Interviewer: A phenylalanine sits between a histidine and an arginine on one strand of our target, a DUF4143 domain-containing protein from Microbacterium. The binder is a nanobody, numbered sequentially along its chain.

The target is: MTVANLRVVGFVVSELLKQQARSEHEYDLFHFRDRDGIEVDIVVELRDGSVLAFEVKAGSTVKSEHFRGLRFLRDRLGDRFLGGYVLNTASRGVAFGDRLGALPISALSEL

The starting nanobody is: QVQLVESGGGLVQAGGSLRLSCAASGYISSINTIGWYRQAPGKERELVAGIYIAGGSTYYADSVKGRFTISRDNAKNTVYLQMNSLKPEDTAVYYCAARDFVDPGPKYWGQGTQVTVSS

The predicted pose of the binder on its target:
């Protein structure tokens, strides 16, 4: 919701696109909320319809409930879904099922 | 539950301009993009231009880049297509369409407005 969250997500998106050799991709950012109260903090949609999604959490502990909205988008969007990430203060990244994971914010700032 | 109403079509000479409007009403809070599509007789419907509602990013078919401009009125639920330097091959029925984020393509369609470009 805040400017700080948008700056962090912008940095993460830039780094992930470099790793996928997708330089110069245009994208749009938005908050997702459906009628049933499923929320995802930040959703990135590329011009080709591909999606990256992010939740921002203050803690360092990864919990399954942090991925509720990310799993919803993964399952709903199918092949459009490139990946979903919880950004937190932990020191290391953790994979959390198919195309889901947690990423430390500090690790991305070192690139 | 989303209704789209196009207006602004008509007959125009080649090189001329038209401005199409798409007024959206109903349950519009879920709409992610609004776009313009066109269909000429005997051809498939094709994307012309679109706009992301949240961020305002725009996109265009190659055949209209530099000639057409899509825009949105921030105070209204209305999307415009400014069509300049019109060519006879732009002759078509133009449709406004809206897409929910979770759907891969447009879900709601207007009835269409005819654009005819005479040589």
């Amino acid at each position: 919701m805040t400017v700080a969250n948008l700056r962090v997500v912008g940095f993460v998106v830039s780094e992930l696109l470099k790793q996928q050799a997708r330089s110069e991709h245009e994208y749009d950012l938005f908050h997702f909320r459906d009628r049933d109260g499923i929320e995802v903090d930040i959703v990135v949609e590329l011009r080709d319809g591909s999606v990256l999604a992010f939740e921002v959490k203050a803690g360092s502990t990864v919990k399954s409930e942090h991925f509720r909205g990310l799993r919803f988008l993964r399952d709903r969007l199918g092949d459009r879904f490139l990946g979903g990430y919880v950004l937190n203060t932990a020191s290391r990244g953790v994979a959390f099922g198919d195309r889901l994971g947690a990423l430390p914010i500090s690790a991305l700032s070192e690139l | 539950q989303v209704q789209l109403v196009e207006s602004g079509g008509g007959l125009v000479q080649a090189g001329g301009s038209l401005r199409l409007s798409c007024a959206a009403s109903g349950y519009i809070s879920s709409i992610n993009t609004i776009g313009w599509y066109r269909q000429a007789p005997g051809k498939e419907r094709e994307l012309v231009a679109g706009i992301y509602i949240a961020g305002g990013s725009t996109y265009y078919a190659d055949s209209v880049k530099g000639r057409f401009t899509i825009s949105r009125d921030n105070a209204k639920n209305t999307v415009y297509l400014q069509m300049n330097s019109l060519k006879p091959e732009d002759t078509a029925v133009y449709y406004c369409a809206a897409r929910d984020f979770v759907d891969p393509g447009p879900k709601y369609w207007g009835q269409g407005t005819q654009v005819t470009v005479s040589s």

How should I take your answers?

Designer: Every structure and effect on binding comes from a prediction model, so treat each as a plausible guess and not a measurement. Each variant is compared with the parent, the best nanobody so far. The first parent has no reliable placement on the target.

Interviewer: Assuming Gly55His/Tyr59Asp were built, would it beat the parent at binding?

Designer: Probably not; it is predicted to fall short. These mutations add a ring and an acid to CDR2, the second binding loop, but neither design docks clearly enough to show why that hurts.

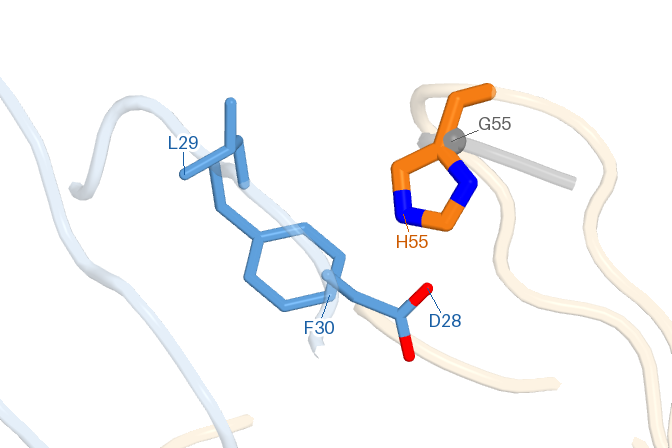
Gly55His is shown with target Asp28, Leu29 and Phe30, with the old residue gray, the new one orange and the target's residues blue. In every panel, a dashed line is a polar contact in that particular model; only those that persist from model to model count as bonds in the text.

Interviewer: Does Tyr27Ile/Gly55Arg/Ser57Lys/Asp103Tyr make the binder stickier?

Designer: No, less sticky, by prediction. The loops become more positive, yet the binder's position stays uncertain, leaving no contacts to interpret.

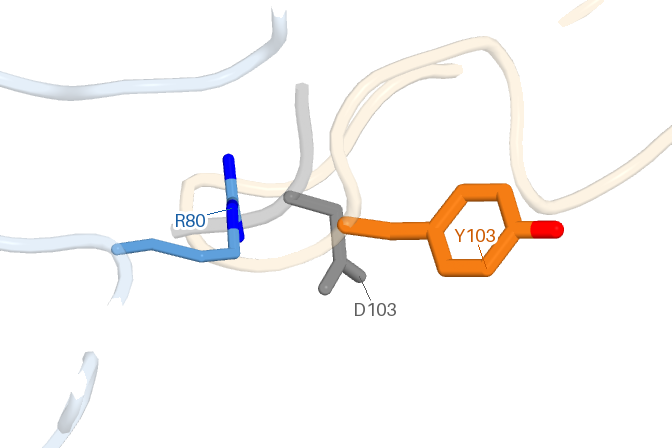
Asp103Tyr appears near target Arg80, with the old binder overlaid on the new pose.

Interviewer: Does Tyr27Gln/Gly56Glu gain or lose affinity?

Designer: It loses predicted affinity. CDR1 gives up an aromatic ring and CDR2 a flexible glycine; without a settled pose, I can't say which matters.

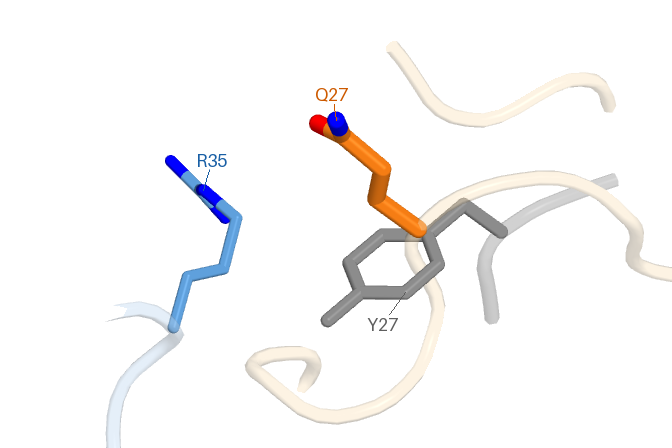
Tyr27Gln is shown with target Arg35.

Interviewer: I need a binder at least as good as the parent. Does Gly56Asp/Phe101Pro clear that bar?

Designer: No, it is expected to fall short. Proline removes an aromatic side chain and constrains CDR3, but it arrives with an acid in CDR2, and the placement remains unresolved.

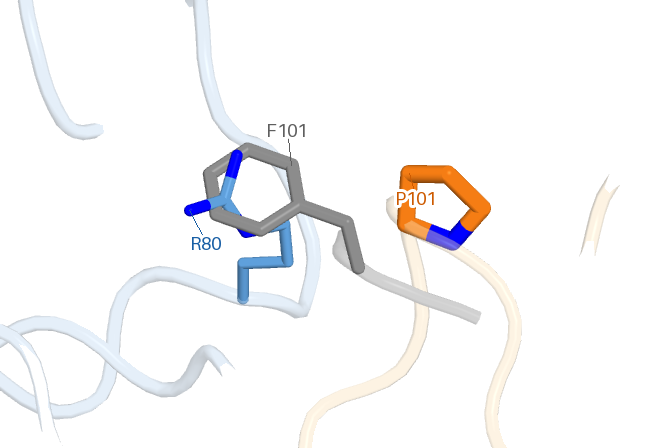
Phe101Pro appears near target Arg80, with the old binder overlaid on the new pose.

Interviewer: Would Ser57Val alone beat the parent?

Designer: Probably not; modelled binding is weaker. A small polar CDR2 residue becomes branched and nonpolar, with no trustworthy interface to explain the loss.

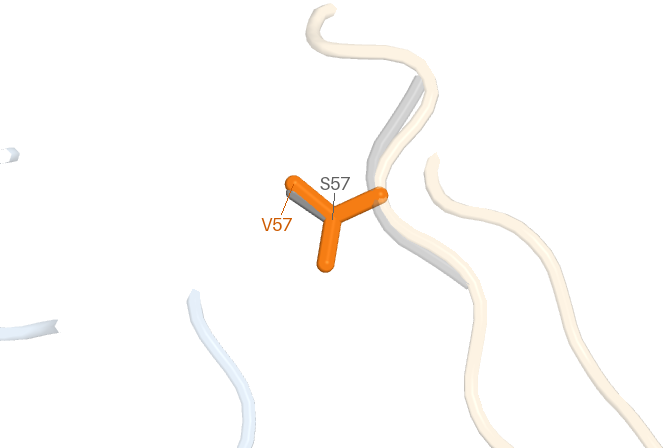
Ser57Val is shown with the old binder overlaid on the new pose and no target residue close enough to draw.

Interviewer: Is Tyr27Phe/Asn32Ser/Tyr52His/Arg99Tyr stickier?

Designer: No, it is computed to be less sticky. All three loops change and no clear binding mode emerges, so no single mutation takes the blame.

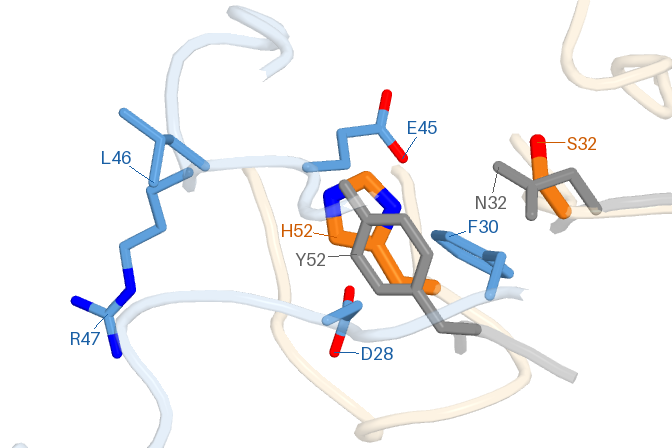
Tyr52His and Asn32Ser are shown with target Asp28, Phe30, Glu45 and Arg47.

Interviewer: Which way does affinity move with Tyr27Arg/Tyr52Phe/Gly55Arg/Asp103Gly?

Designer: Down, in the prediction. This is another shift toward positive charge that leaves the docking uncertain. The starting design remains the parent.

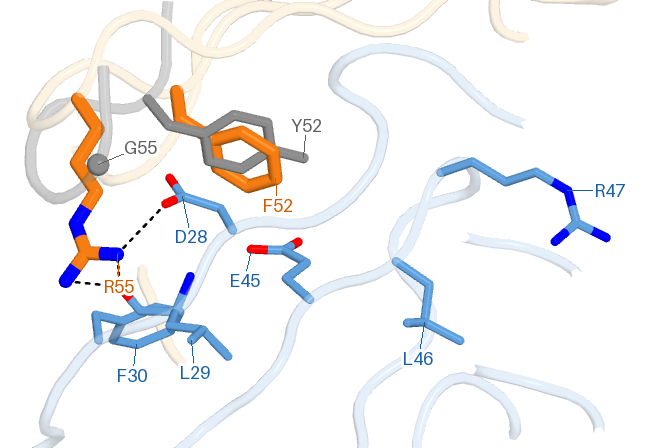
Tyr52Phe and Gly55Arg are shown with target Asp28, Phe30, Glu45 and Arg47.

Interviewer: Does Ser29Tyr/Ser30Asn/Val102Leu/Pro104Arg at least match the parent?

Designer: Yes, and it is predicted to surpass it, so all four mutations carry forward. The binder now has a credible pose. In CDR1, Tyr29 lies against target Arg33 and hydrogen-bonds to its backbone, while Asn30 grazes target Phe32, Arg33 and Asp34. In CDR3, Leu102 rests against target Phe32 and Arg76 and makes a backbone hydrogen bond to target Arg80, which the binder's Arg104 also contacts. Leucine may reach that surface better than the shorter valine, but the credit belongs to the group.

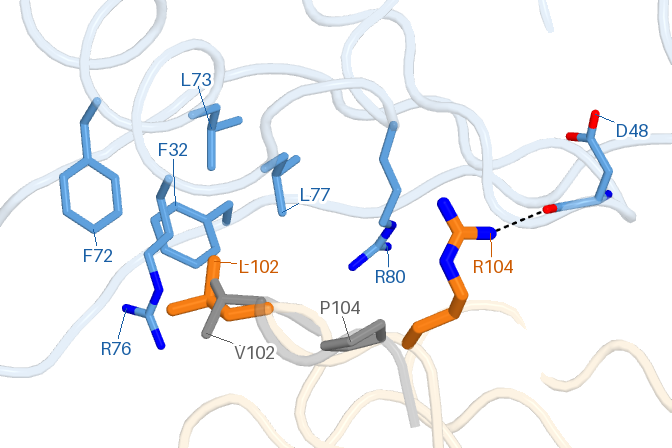
Val102Leu and Pro104Arg are shown with target Phe32, Phe72, Arg76 and Arg80.

Interviewer: If Tyr29Val/Tyr52Leu/Leu102Val/Arg104Phe were built, would it outbind this parent?

Designer: Probably not; it is predicted to fall far short, and the pose becomes unreliable. It replaces three of the side chains just introduced, plus Tyr52, which leans on target Asp28. Disturbing so many supports together plausibly undoes the interface.

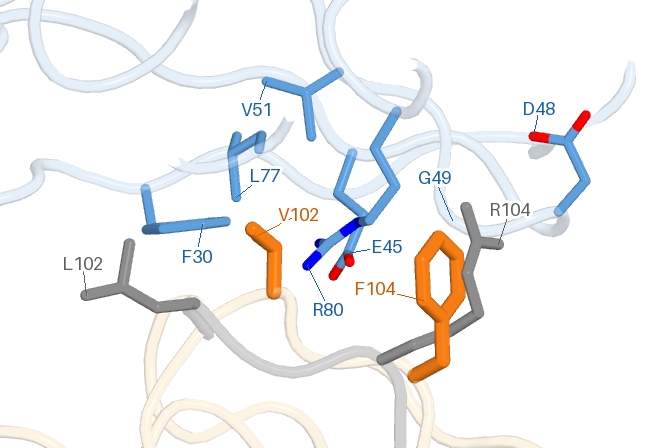
Arg104Phe and Leu102Val are overlaid on the earlier design's pose, near target Phe30, Glu45, Leu77 and Arg80.

Interviewer: Does Phe101Lys make it stickier?

Designer: No, far less sticky in the model. The parent's Phe101 nestles among target Phe30, Phe32, Val43, Glu45, Val51 and Leu77, with a backbone hydrogen bond to target Arg80. With lysine, no dependable pose survives. This mostly hydrophobic pocket between strands and a helix presumably suits a flat ring much better than a flexible, charged chain.

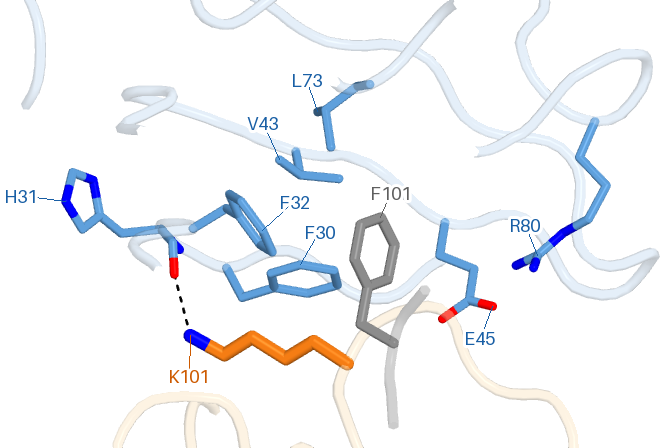
Phe101Lys is shown with target Phe30, Phe32, Val43 and Glu45.

Interviewer: Does Tyr27Phe/Tyr52Arg gain or lose affinity?

Designer: It gains predicted affinity and becomes the parent. Where Tyr52 simply rests on target Asp28, Arg52 forms a salt bridge, though it also lies against the target's like-charged Arg47. Phe27 keeps tyrosine's contact with target Arg35 and adds Asp34. Elsewhere, binder Tyr29 picks up target His31, and binder Ala54 leaves target Phe30. The salt bridge is an appealing explanation, but these mutations come as a pair.

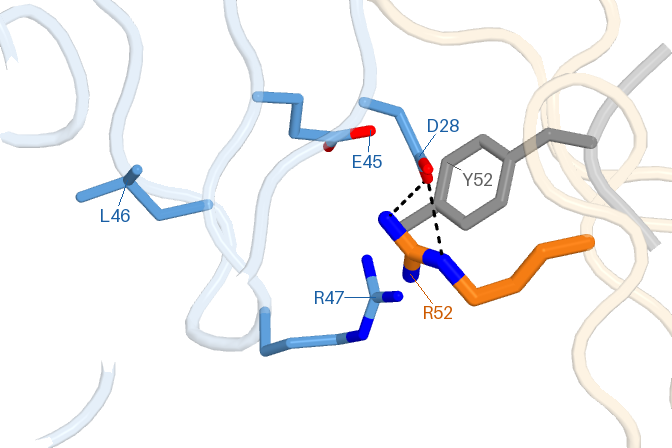
Tyr52Arg is shown with target Asp28, Glu45 and Arg47.

Interviewer: Does Phe27Leu/Asn32Asp/Ser57Thr/Phe101Leu clear the new bar?

Designer: No, it is expected to miss by a wide margin, with no convincing pose. Both phenylalanines lose their rings, and binder Asn32, which hydrogen-bonds to target Glu45, becomes an acid that could repel it. Binder Ser57 only brushes target Arg47 in the parent. The individual costs can't be separated here.

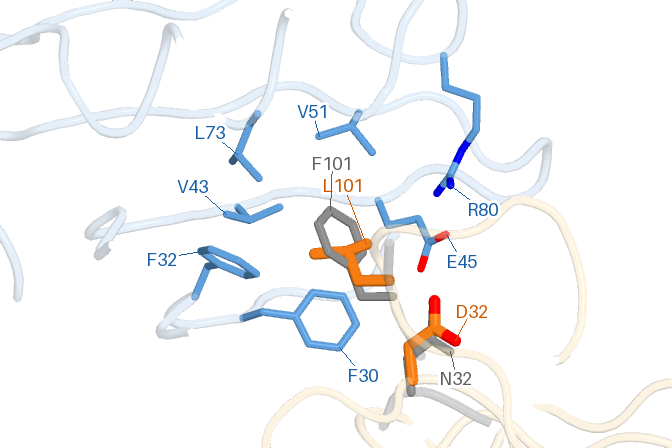
Phe101Leu and Asn32Asp are shown with target Phe30, Phe32, Val43 and Glu45.

Interviewer: Would Phe27Tyr/Phe101Leu beat the parent?

Designer: Probably not; computed binding is weaker. Tyr27 keeps the packing and adds a hydrogen bond to the backbone of target Arg33, and binder Asn32 now meets target Phe30. Leu101 retains its backbone bond and touches target Val43 and Glu45, but loses Phe30, Phe32, Val51 and Leu77. I infer that an underfilled pocket outweighs the additions.

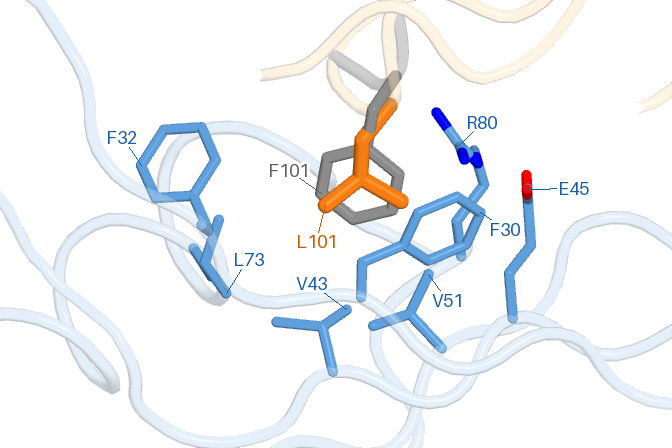
Phe101Leu is shown with target Phe30, Phe32, Val43, Glu45 and Val51.

Interviewer: Is the binder stickier with Leu102Ile?

Designer: No, it is modelled as less sticky. In this parent, Leu102 contacts target Phe32, Phe72 and Arg76. Isoleucine keeps target Phe32 but trades the others for Leu77. The backbone hydrogen bond to target Arg76 goes, as does binder Asp103's salt bridge to it. Meanwhile, binder Gln1 gains a hydrogen bond to target Arg35, and Phe101 exchanges target Glu45 for Leu73. Branching nearer the backbone may seat the loop less well against the helix.

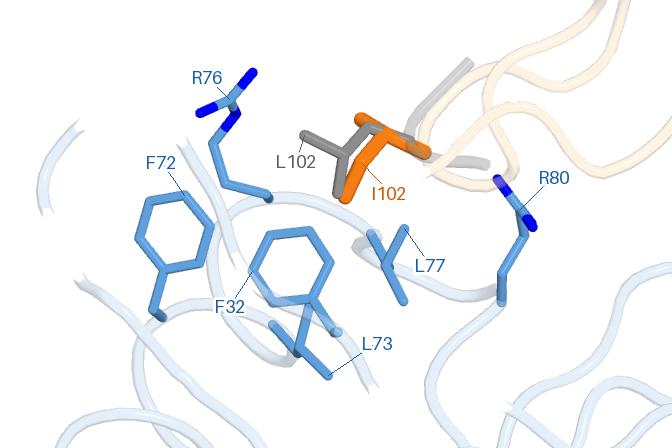
Leu102Ile is shown with target Phe32, Phe72, Arg76 and Leu77.

Interviewer: What happens to affinity with Arg52Ile/Gly55Asn/Ser57Tyr/Leu102Gln?

Designer: Predicted affinity drops sharply, and the placement becomes doubtful. The variant removes the charge that pairs with target Asp28, makes binder position 102 polar, and enlarges two CDR2 residues that only skim the target. Any of these could contribute.

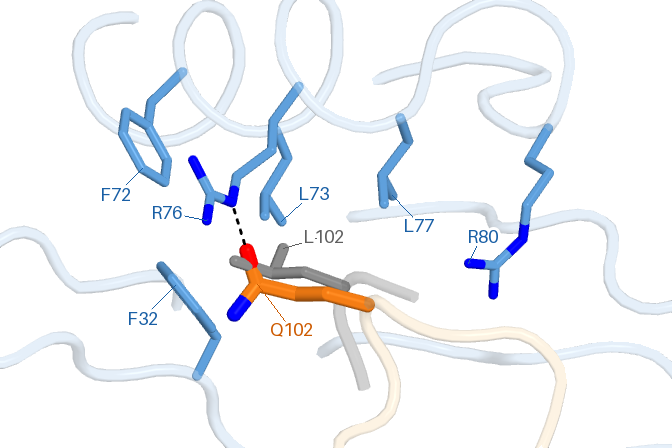
Leu102Gln is shown with target Phe32, Phe72, Arg76 and Arg80.

Interviewer: Is Asn32Arg at least as good as the parent?

Designer: Yes, it is predicted to surpass it by far, and it is kept. Binder Asn32's hydrogen bond to target Glu45 gives way to Arg32 lying against target Phe30. Binder Phe101 adds target Leu73, while Leu102 loses its backbone bond to target Arg76. Arginine can pair well with an aromatic ring, and its charge may suit the nearby acids, but the contacts alone don't explain so large a gain.

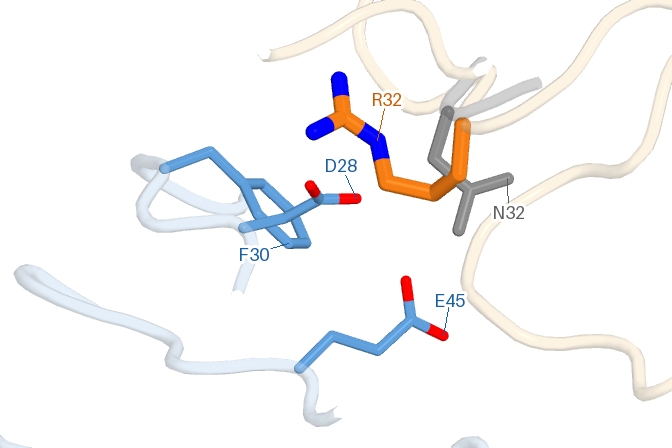
Asn32Arg is shown with target Asp28, Phe30 and Glu45.

Interviewer: Which design is best overall?

Designer: That variant, which carries Tyr27Phe/Ser29Tyr/Ser30Asn/Asn32Arg/Tyr52Arg/Val102Leu/Pro104Arg. It is predicted to bind far better than the start, with moderate confidence in its interface.

Its sequence is: QVQLVESGGGLVQAGGSLRLSCAASGFIYNIRTIGWYRQAPGKERELVAGIRIAGGSTYYADSVKGRFTISRDNAKNTVYLQMNSLKPEDTAVYYCAARDFLDRGPKYWGQGTQVTVSS

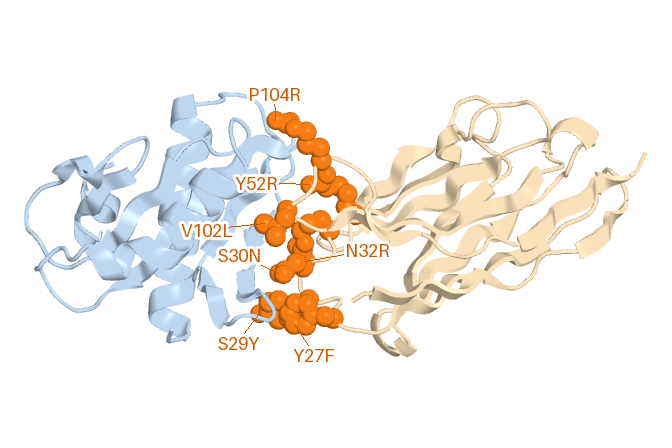
The final complex shows the target in pale blue and the binder in pale orange, with side chains that differ from the start as orange spheres.

Interviewer: What does this target want from a binder?

Designer: The predictions favor a CDR3 with phenylalanine at 101, filling the hydrophobic pocket beside target Phe30 and Phe32, and leucine at 102, reaching target Phe72 and Arg76. They strongly favor arginine at binder position 32, against target Phe30.

Other preferences are less certain, since no variant isolates them. Binder Arg52 and Arg99 form salt bridges with target Asp28 and Glu45, respectively. Aromatic rings at binder positions 27 and 29, together with Asn30, cover the target from His31 to Arg35, and binder Arg104 lies along target Arg80.

The predictions argue against lysine at 101 and isoleucine at 102. More tentatively, they disfavor a smaller side chain at 101, a shorter or polar one at 102, and an acid at binder position 32, facing target Glu45.